Scientist: The target is an acyl carrier protein from Bacillota: MFLKLTEQEMTHLRAFLDASEDCEALSEREYVADLYDLDAPLSLDLVFCEEGVRIDGACLLGYDDEMQGYYIDRPVTVAEVVRRALAEAGALPGGA

The starting nanobody, numbered sequentially along its chain, is: EVQLVESGGGLVQAGGSLRLSCVASGIISRTRTMAWYRQPPGNERDWVATILRSLTGYADSVKGRFTVSRDNAKNTLYLQMNSLEPEDTATYYCWDSRNDIWGQGTLVTVSS

Predicted starting complex, target first:
């Protein structure tokens, strides 16, 4: 799954990921991102490329009160779901 | 580029167990989503279980009976199926989100 982004969007996204305690750089281009503060929390694995990001993993999360932990509610198969979540989290330029 | 090959299917009596394997031809990273789906005879393909890093999730119909796991050193995704029921009869497919590819499937038949 691939999310096409402008250079401005990729610069903003990288700055967001680098600043977040719930995100981790695994390499120069690979990131793990957990976006908990959303209406639909999301877990992501993404790789920066020349024209956007490759989404290696994307899952909607549910929370289990008894286990007090997150679980996978379902996999994400549509890149637009990822784009909306990133926009909602403030990871993409506003109004742009 | 990456191929997925499922195995471990077969005929089993109700209440029995099977372990399915899905071997990838390329390196499997813990940072990609992998899933099991199943297609019952004459029906659509249904989601069964998903793994991403240490997170897992299951369809309600299999929760508590099936366990998904991954061995990255062996490039293999597993599905442990316990307490099998006739309605679990299906062709089981492995899926890799990174390349959006499917295996060819392995048939599981549960007899009463």
């Amino acid at each position: 799954m691939f999310l096409k982004l402008t250079e401005q969007e990729m610069t903003h996204l990288r700055a967001f990921l680098d600043a977040s305690e719930d995100c981790e750089a695994l390499s120069e281009r690979e990131y793990v991102a957990d976006l908990y503060d959303l209406d639909a929390p999301l877990s992501l694995d993404l790789v920066f490329c020349e024209e956007g990001v490759r989404i290696d993993g994307a899952c909607l999360l549910g929370y289990d009160d008894e286990m007090q932990g997150y679980y996978i509610d379902r996999p994400v198969t549509v890149a637009e779901v990822v784009r909306r979540a990133l926009a909602e989290a403030g990871a993409l330029p506003g109004g742009a | 580029e990456v191929q997925l090959v499922e195995s471990g299917g077969g005929l089993v009596q109700a209440g029995g167990s099977l372990r399915l394997s899905c071997v990838a031809s390329g390196i499997i990273s813990r940072t990609r989503t992998m899933a099991w789906y199943r297609q019952p005879p004459g029906n659509e393909r249904d989601w069964v279980a998903t793994i991403l890093r240490s997170l897992t999730g299951y369809a309600d119909s299999v929760k508590g009976r099936f366990t998904v796991s991954r061995d990255n050193a062996k490039n293999t995704l597993y599905l442990q199926m316990n307490s099998l029921e006739p309605e679990d009869t299906a062709t089981y497919y492995c899926w890799d989100s990174r390349n959006d590819i499917w295996g060819q499937g392995t048939l599981v038949t549960v007899s009463s």

Colleague: All the structures and binding outcomes here are predicted rather than measured.

Scientist: Take R53K/L55Q in the binder's CDR2. Arg53 touches target Val32, forms salt bridges with Asp34 and Asp45 and hydrogen-bonds to Ser43, while Leu55 rests on target Ile72. How would you characterise the outcome?

Colleague: Predicted binding is impaired, so the starting sequence remains the working design. No reliable pose emerges, and either mutation could be responsible.

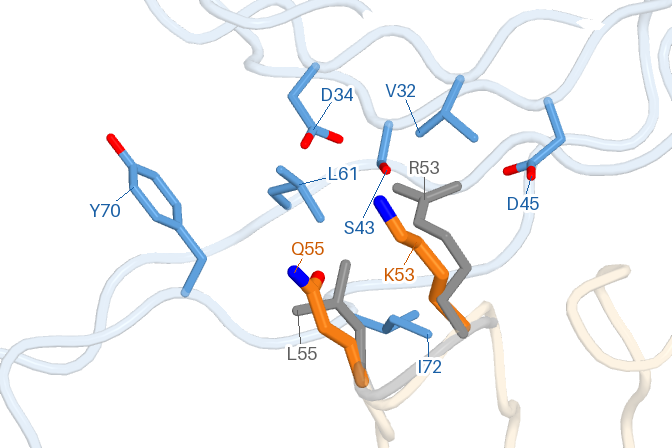
R53K/L55Q overlaid on the earlier pose near target Asp34, Asp45 and Ile72, with old side chains gray, new ones orange and target residues blue. The close-ups each come from a single predicted structure, whose polar contacts are dashed; the text follows the consensus of the predictions, so the two can differ.

Scientist: T50V changes a CDR2 threonine lying against target Ile72. Tighter, looser or the same?

Colleague: Looser, in the prediction, with no dependable pose. Valine is about the same size but trades a hydroxyl for a methyl, so greasiness alone seems insufficient here.

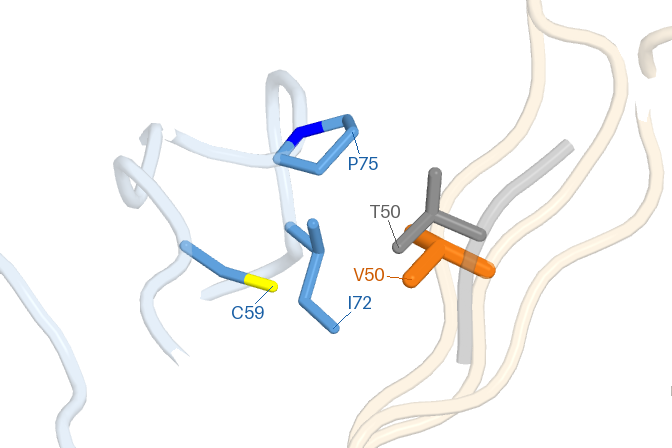
T50V beside target Cys59, Ile72 and Pro75.

Scientist: In R30Y/S97L, CDR1's Arg30 has no steady target contact, and CDR3's Ser97 hydrogen-bonds to the backbone of target Asp56. Keep, cut or indifferent?

Colleague: Keep; predicted binding improves greatly, and this becomes the working design. Leu97 nestles against target Met1, Ile55 and Ala58, while Tyr30 finds no steady partner. Binder Thr50 also gains target Pro75, and binder Arg98 forms a backbone hydrogen bond with Met1. Filling a hydrophobic patch is the likely benefit, though the mutations aren't tested separately.

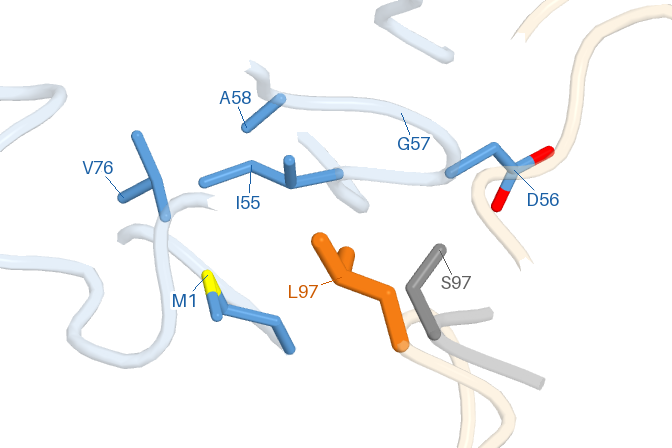
S97L among target Met1, Ile55, Asp56 and Ala58.

Scientist: CDR1's Thr33 hydrogen-bonds to the target backbone at Asp56 and Ala58 and touches Cys59. CDR2's Leu52 meets target Ser43, Gly57 and Cys59. Is T33V/L52H harmful or helpful?

Colleague: Very harmful to the modelled complex, which has no convincing arrangement. Losing threonine's hydroxyl or pushing a polar ring against that target strand could each explain it.

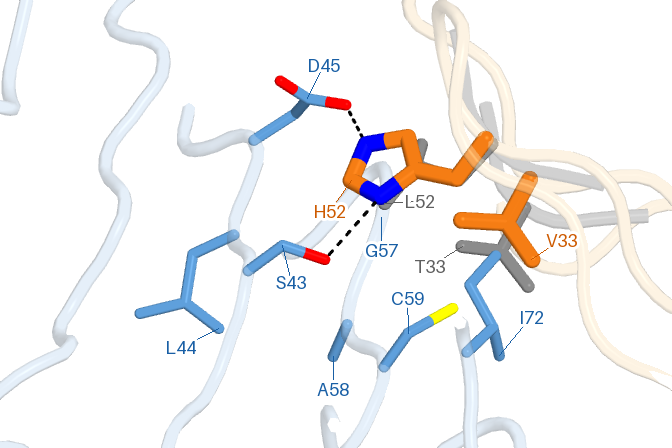
T33V/L52H near target Ser43, Gly57, Ala58 and Cys59.

Scientist: R53W/L97V replaces the arginine bridging target Asp34 and Asp45 and the leucine against target Met1, Ile55 and Ala58. True or false: it no longer binds as well as the working design?

Colleague: True, it is predicted to bind far less well. Its placement is uncertain, but tryptophan may crowd the acidic site, and valine may fall short of the hydrophobic patch.

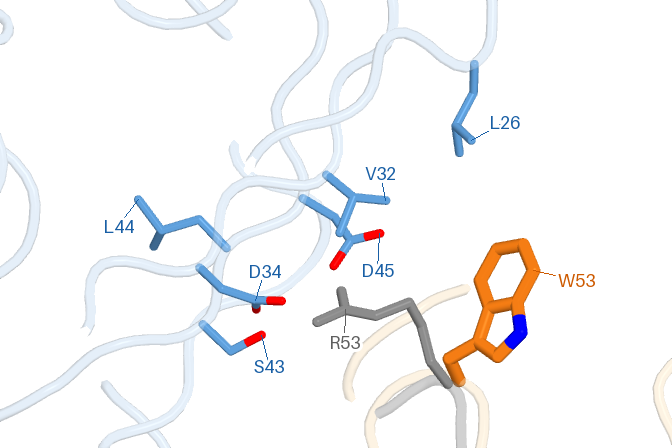
R53W overlaid on the earlier pose near target Val32, Asp34 and Asp45.

Scientist: R32K/R53Q changes CDR1's Arg32, which only grazes target Asp56, and the salt-bridging Arg53. What is the outcome?

Colleague: Severely impaired binding is predicted, with no trustworthy pose. Neutral glutamine gives up the salt bridges, which may matter in this design, but I can't separate that from the lysine's effect.

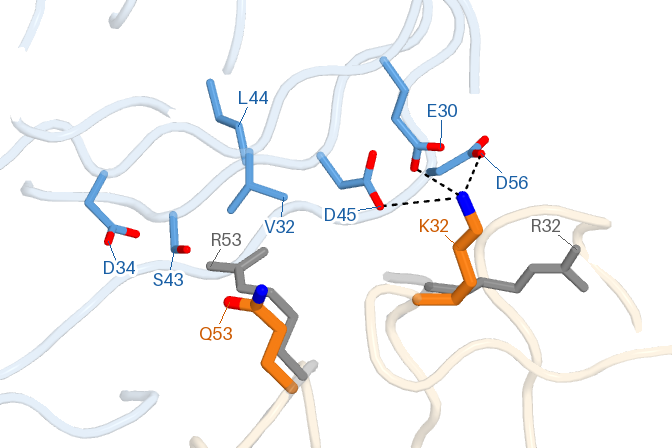
R32K/R53Q near target Asp34, Asp45 and Asp56.

Scientist: In CDR2, Ile51 brushes target Ile72 and Leu55 sits against it. Your verdict on I51V/L55P?

Colleague: Much looser, as computed, and the binder can't be placed reliably. Proline might distort the backbone beside binder Thr56, which hydrogen-bonds to the backbone of Ile72, though the valine could contribute.

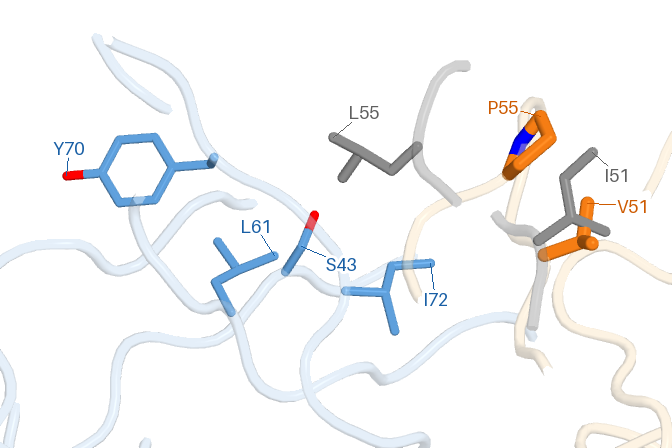
I51V/L55P overlaid on the earlier pose near target Tyr70 and Ile72.

Scientist: G57K adds a side chain to the binder's CDR2 glycine, which scarcely reaches target Ile72. What's your call?

Colleague: Cut; predicted binding worsens sharply. There's no clear pose to inspect, but lysine may lack room, or the backbone may need glycine's flexibility.

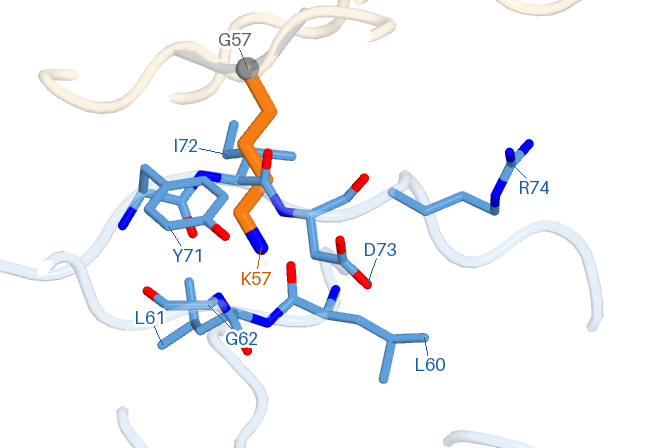
G57K overlaid on the earlier pose near target Tyr71, Ile72 and Asp73.

Scientist: L55R puts a charge where the binder's leucine leans on target Ile72. Does that harm or help?

Colleague: It does considerable harm to predicted binding. Yet Arg55 still touches Ile72, adding a salt bridge to target Asp34 and a hydrogen bond to Ser43, while binder Thr31 loses contact with target Asp45. Those contacts don't explain so large a drop.

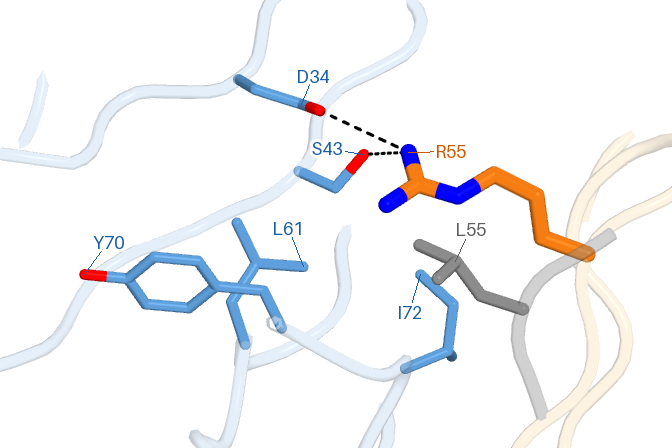
L55R beside target Asp34, Ser43 and Ile72.

Scientist: CDR3's Trp95 lies against target Pro75 and Thr77. True or false: W95Q falls short of the working design?

Colleague: True, predicted binding is far weaker. Gln95 makes no lasting contact, binder Thr33 loses its hydrogen bonds to target Asp56 and Ala58, and binder Thr31 leaves target Asp45. The large ring may help seat the neighbouring loop as well as cover the target.

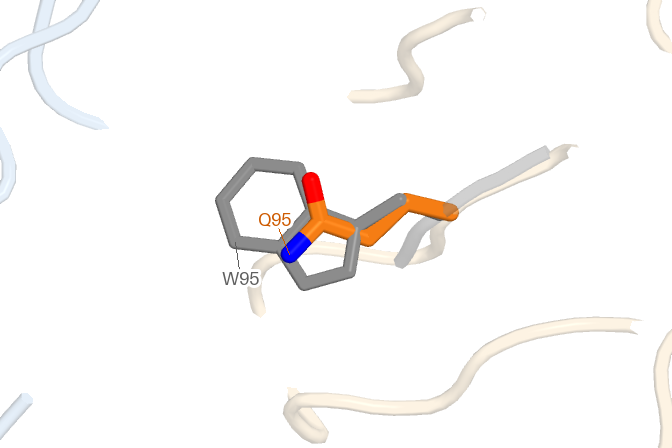
W95Q with the old binder overlaid on the new pose and no target residue close enough to draw.

Scientist: G57E puts an acid at the binder glycine skimming target Ile72. How would you characterise that?

Colleague: Greatly impaired binding is expected, again without a dependable pose. Since both charges fare badly, size or backbone shape is a likelier cause than the sign of the charge.

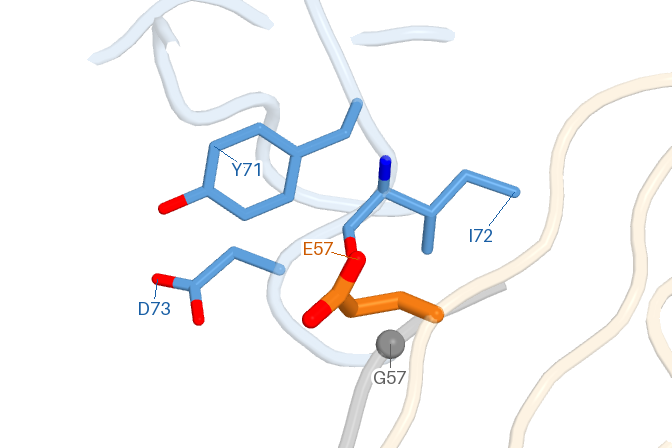
G57E near target Tyr71, Ile72 and Asp73.

Scientist: L52F/N99I enlarges the leucine against target Ser43, Gly57 and Cys59, and replaces CDR3's Asn99, which just reaches target Met1. Tighter, looser or the same?

Colleague: Far looser by prediction, with the pose unresolved. The ring may be too bulky so near the target strand, as histidine may be, but neither is tested alone.

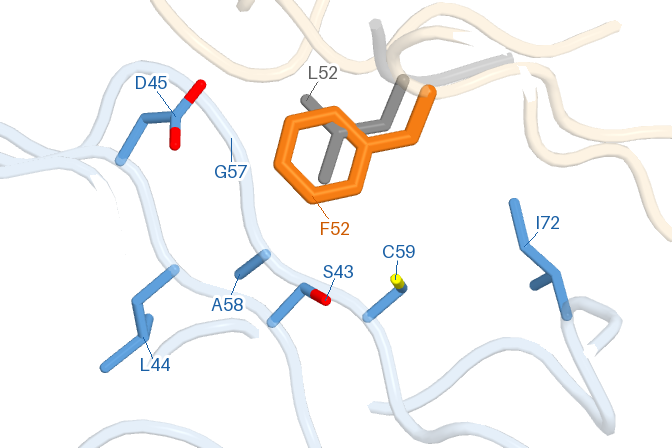
L52F near target Ser43, Gly57 and Cys59.

Scientist: R53K alone retains the positive charge facing target Asp34 and Asp45. Keep, cut or indifferent?

Colleague: Cut; computed binding is much worse, and no reliable complex emerges. Charge alone apparently isn't enough. Lysine may be unable to reproduce the hydrogen-bond geometry of arginine's flat, branched tip.

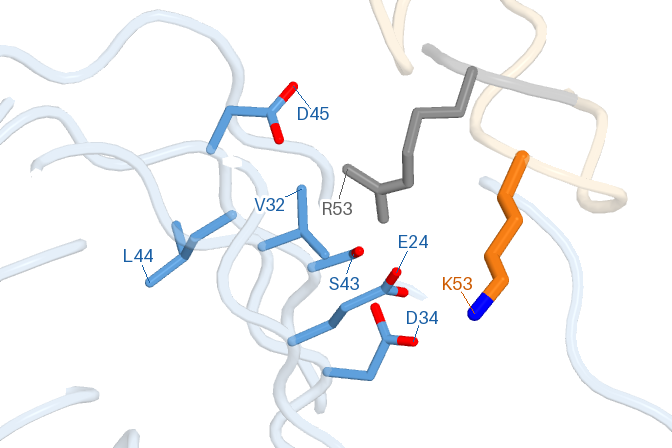
R53K near target Val32, Asp34, Ser43 and Asp45.

Scientist: T33D replaces the threonine that touches target Cys59 and bonds to the backbone of Asp56 and Ala58. Harmful or helpful?

Colleague: Strongly harmful, in the prediction. With the pose uncertain, I can only infer that a negative charge is unwelcome near target Asp45 and Asp56.

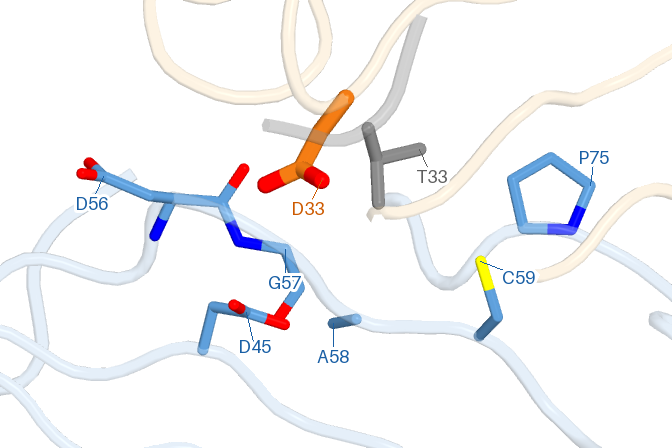
T33D overlaid on the earlier pose near target Asp45, Asp56 and Ala58.

Scientist: W95S removes the ring covering target Pro75 and Thr77. True or false: it binds less well than the working design?

Colleague: True, as modelled. Ser95 has no steady partner, and binder Arg98 loses its backbone bond to target Met1 and its contact with Arg54, although binder Leu97 gains target Gly57. Like glutamine, serine seems unable to replace tryptophan's broad surface.

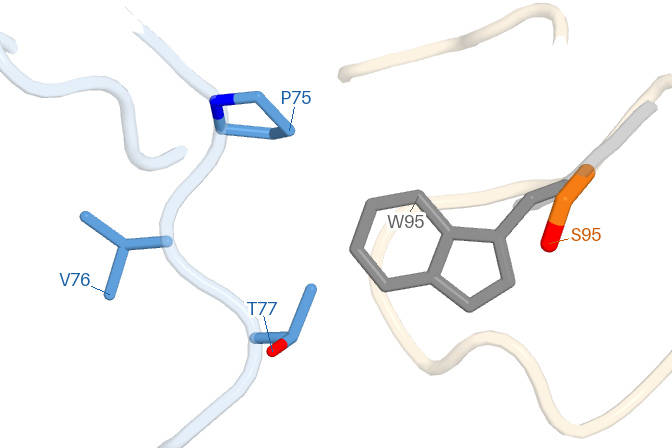
W95S near target Pro75, Val76 and Thr77.

Scientist: R32D/L97Y changes the arginine grazing target Asp56 and the leucine on target Met1, Ile55 and Ala58. How does binding fare?

Colleague: It is predicted to be impaired. Tyr97 keeps leucine's partners, adds target Asp56, Gly57 and Val76, and hydrogen-bonds to the Val76 backbone. However, binder Asp32 makes no stable contact, Thr31 loses target Asp45, and Thr33 loses its bonds to the target backbone. An acid near Asp56 may unsettle CDR1, though tyrosine could also be responsible.

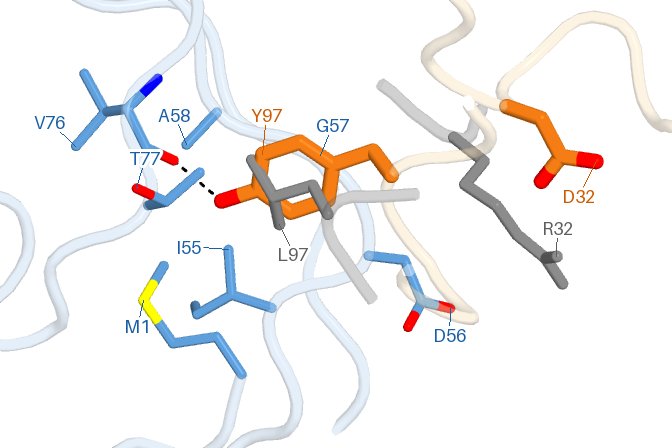
R32D/L97Y near target Met1, Ile55, Asp56 and Val76.

Scientist: T50M lengthens the binder residue now touching target Ile72 and Pro75. Your verdict?

Colleague: Tighter, by prediction, so Met50 joins the working design. It keeps both partners while its neighbours shift: binder Leu52 trades target Ser43 and Cys59 for Ala58, Leu55 gains target Tyr70, and Leu97 forms a backbone hydrogen bond with target Met1. A long, flexible side chain probably fills this space better than branched threonine or valine.

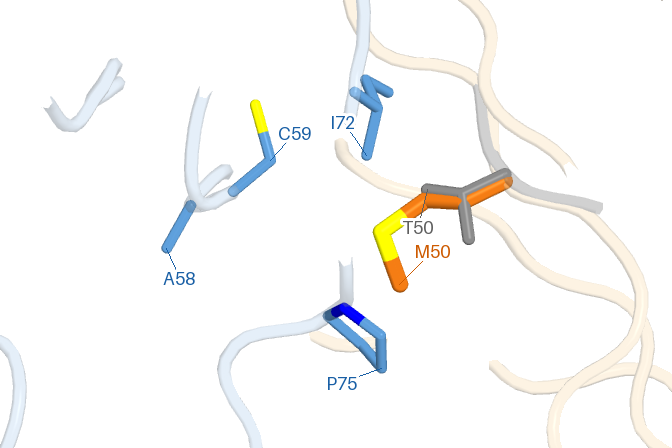
T50M beside target Cys59, Ile72 and Pro75.

Scientist: R53Q/L55S changes the arginine paired with target Asp34 and Asp45 and the leucine now on target Tyr70 and Ile72. What's the call?

Colleague: Cut; expected binding drops steeply, with no credible pose. Serine probably leaves that hydrophobic surface uncovered just as the salt bridges disappear, but their shares of the loss are unknown.

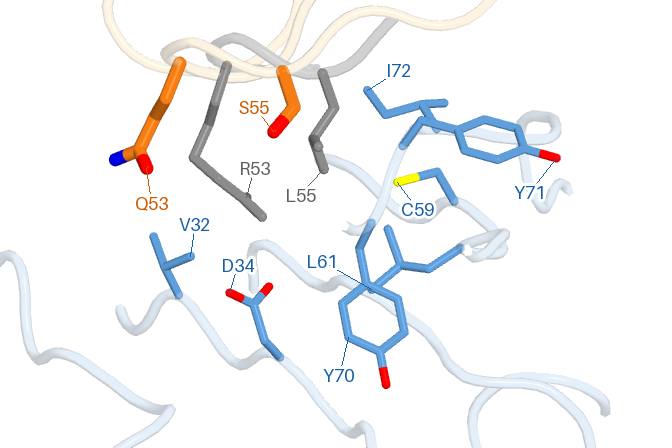
R53Q/L55S near target Val32, Asp34, Tyr70 and Ile72.

Scientist: R53Q/L97F changes that same arginine and the leucine against target Met1, Ile55 and Ala58. Harmful or helpful?

Colleague: Helpful to predicted binding, and both mutations enter the working design. Gln53 retains target Val32 and hydrogen-bonds to Asp45, while Phe97 spreads across target Met1, Ile55, Asp56, Gly57 and Ala58. Binder Trp47 gains target Ile72 and Thr31 loses target Asp45. Binder Thr33 exchanges its earlier hydrogen bonds for a different one to the Asp56 backbone and touches target Gly57. The ring's wider coverage may outweigh the lost salt bridges, but neither mutation is isolated.

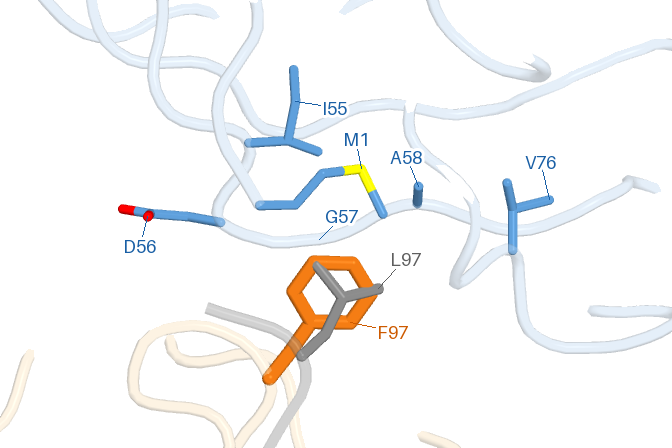
L97F among target Met1, Ile55, Asp56, Gly57 and Ala58.

Scientist: Which design is best overall?

Colleague: The one carrying R30Y/T50M/R53Q/S97F. It has a confidently modelled interface and is predicted to bind far better than the start: EVQLVESGGGLVQAGGSLRLSCVASGIISYTRTMAWYRQPPGNERDWVAMILQSLTGYADSVKGRFTVSRDNAKNTLYLQMNSLEPEDTATYYCWDFRNDIWGQGTLVTVSS

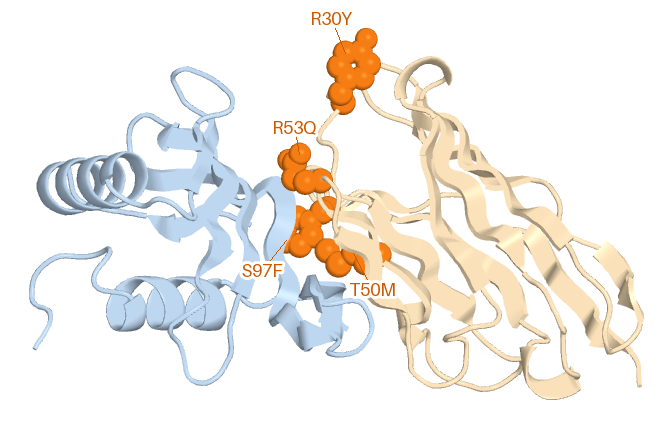
The final complex, with the target pale blue, the binder pale orange and side chains that differ from the start as orange spheres.

Scientist: So what does this target want from a binder?

Colleague: The predictions favor hydrophobic coverage of its strands. That means leucine or phenylalanine at binder position 97 against target Met1, Ile55 and Ala58, methionine at 50 against Ile72 and Pro75, leucine at 55 against Tyr70 and Ile72, and tryptophan at 95 by Thr77. The best design also retains binder Leu52 and framework Trp47, the hydrogen bonds from Thr33 and Thr56 to the target backbone, and Arg98's salt bridge to target Asp56.

At binder position 53, they favor a hydrogen-bond donor facing target Asp45: arginine, or glutamine, which comes out ahead only alongside Phe97. They disfavor lysine there, a charged residue replacing binder Gly57, an acid at 33, valine at 50, arginine at 55 and smaller polar residues at 95. Rings at 52 also look risky, though that evidence comes only from paired mutations.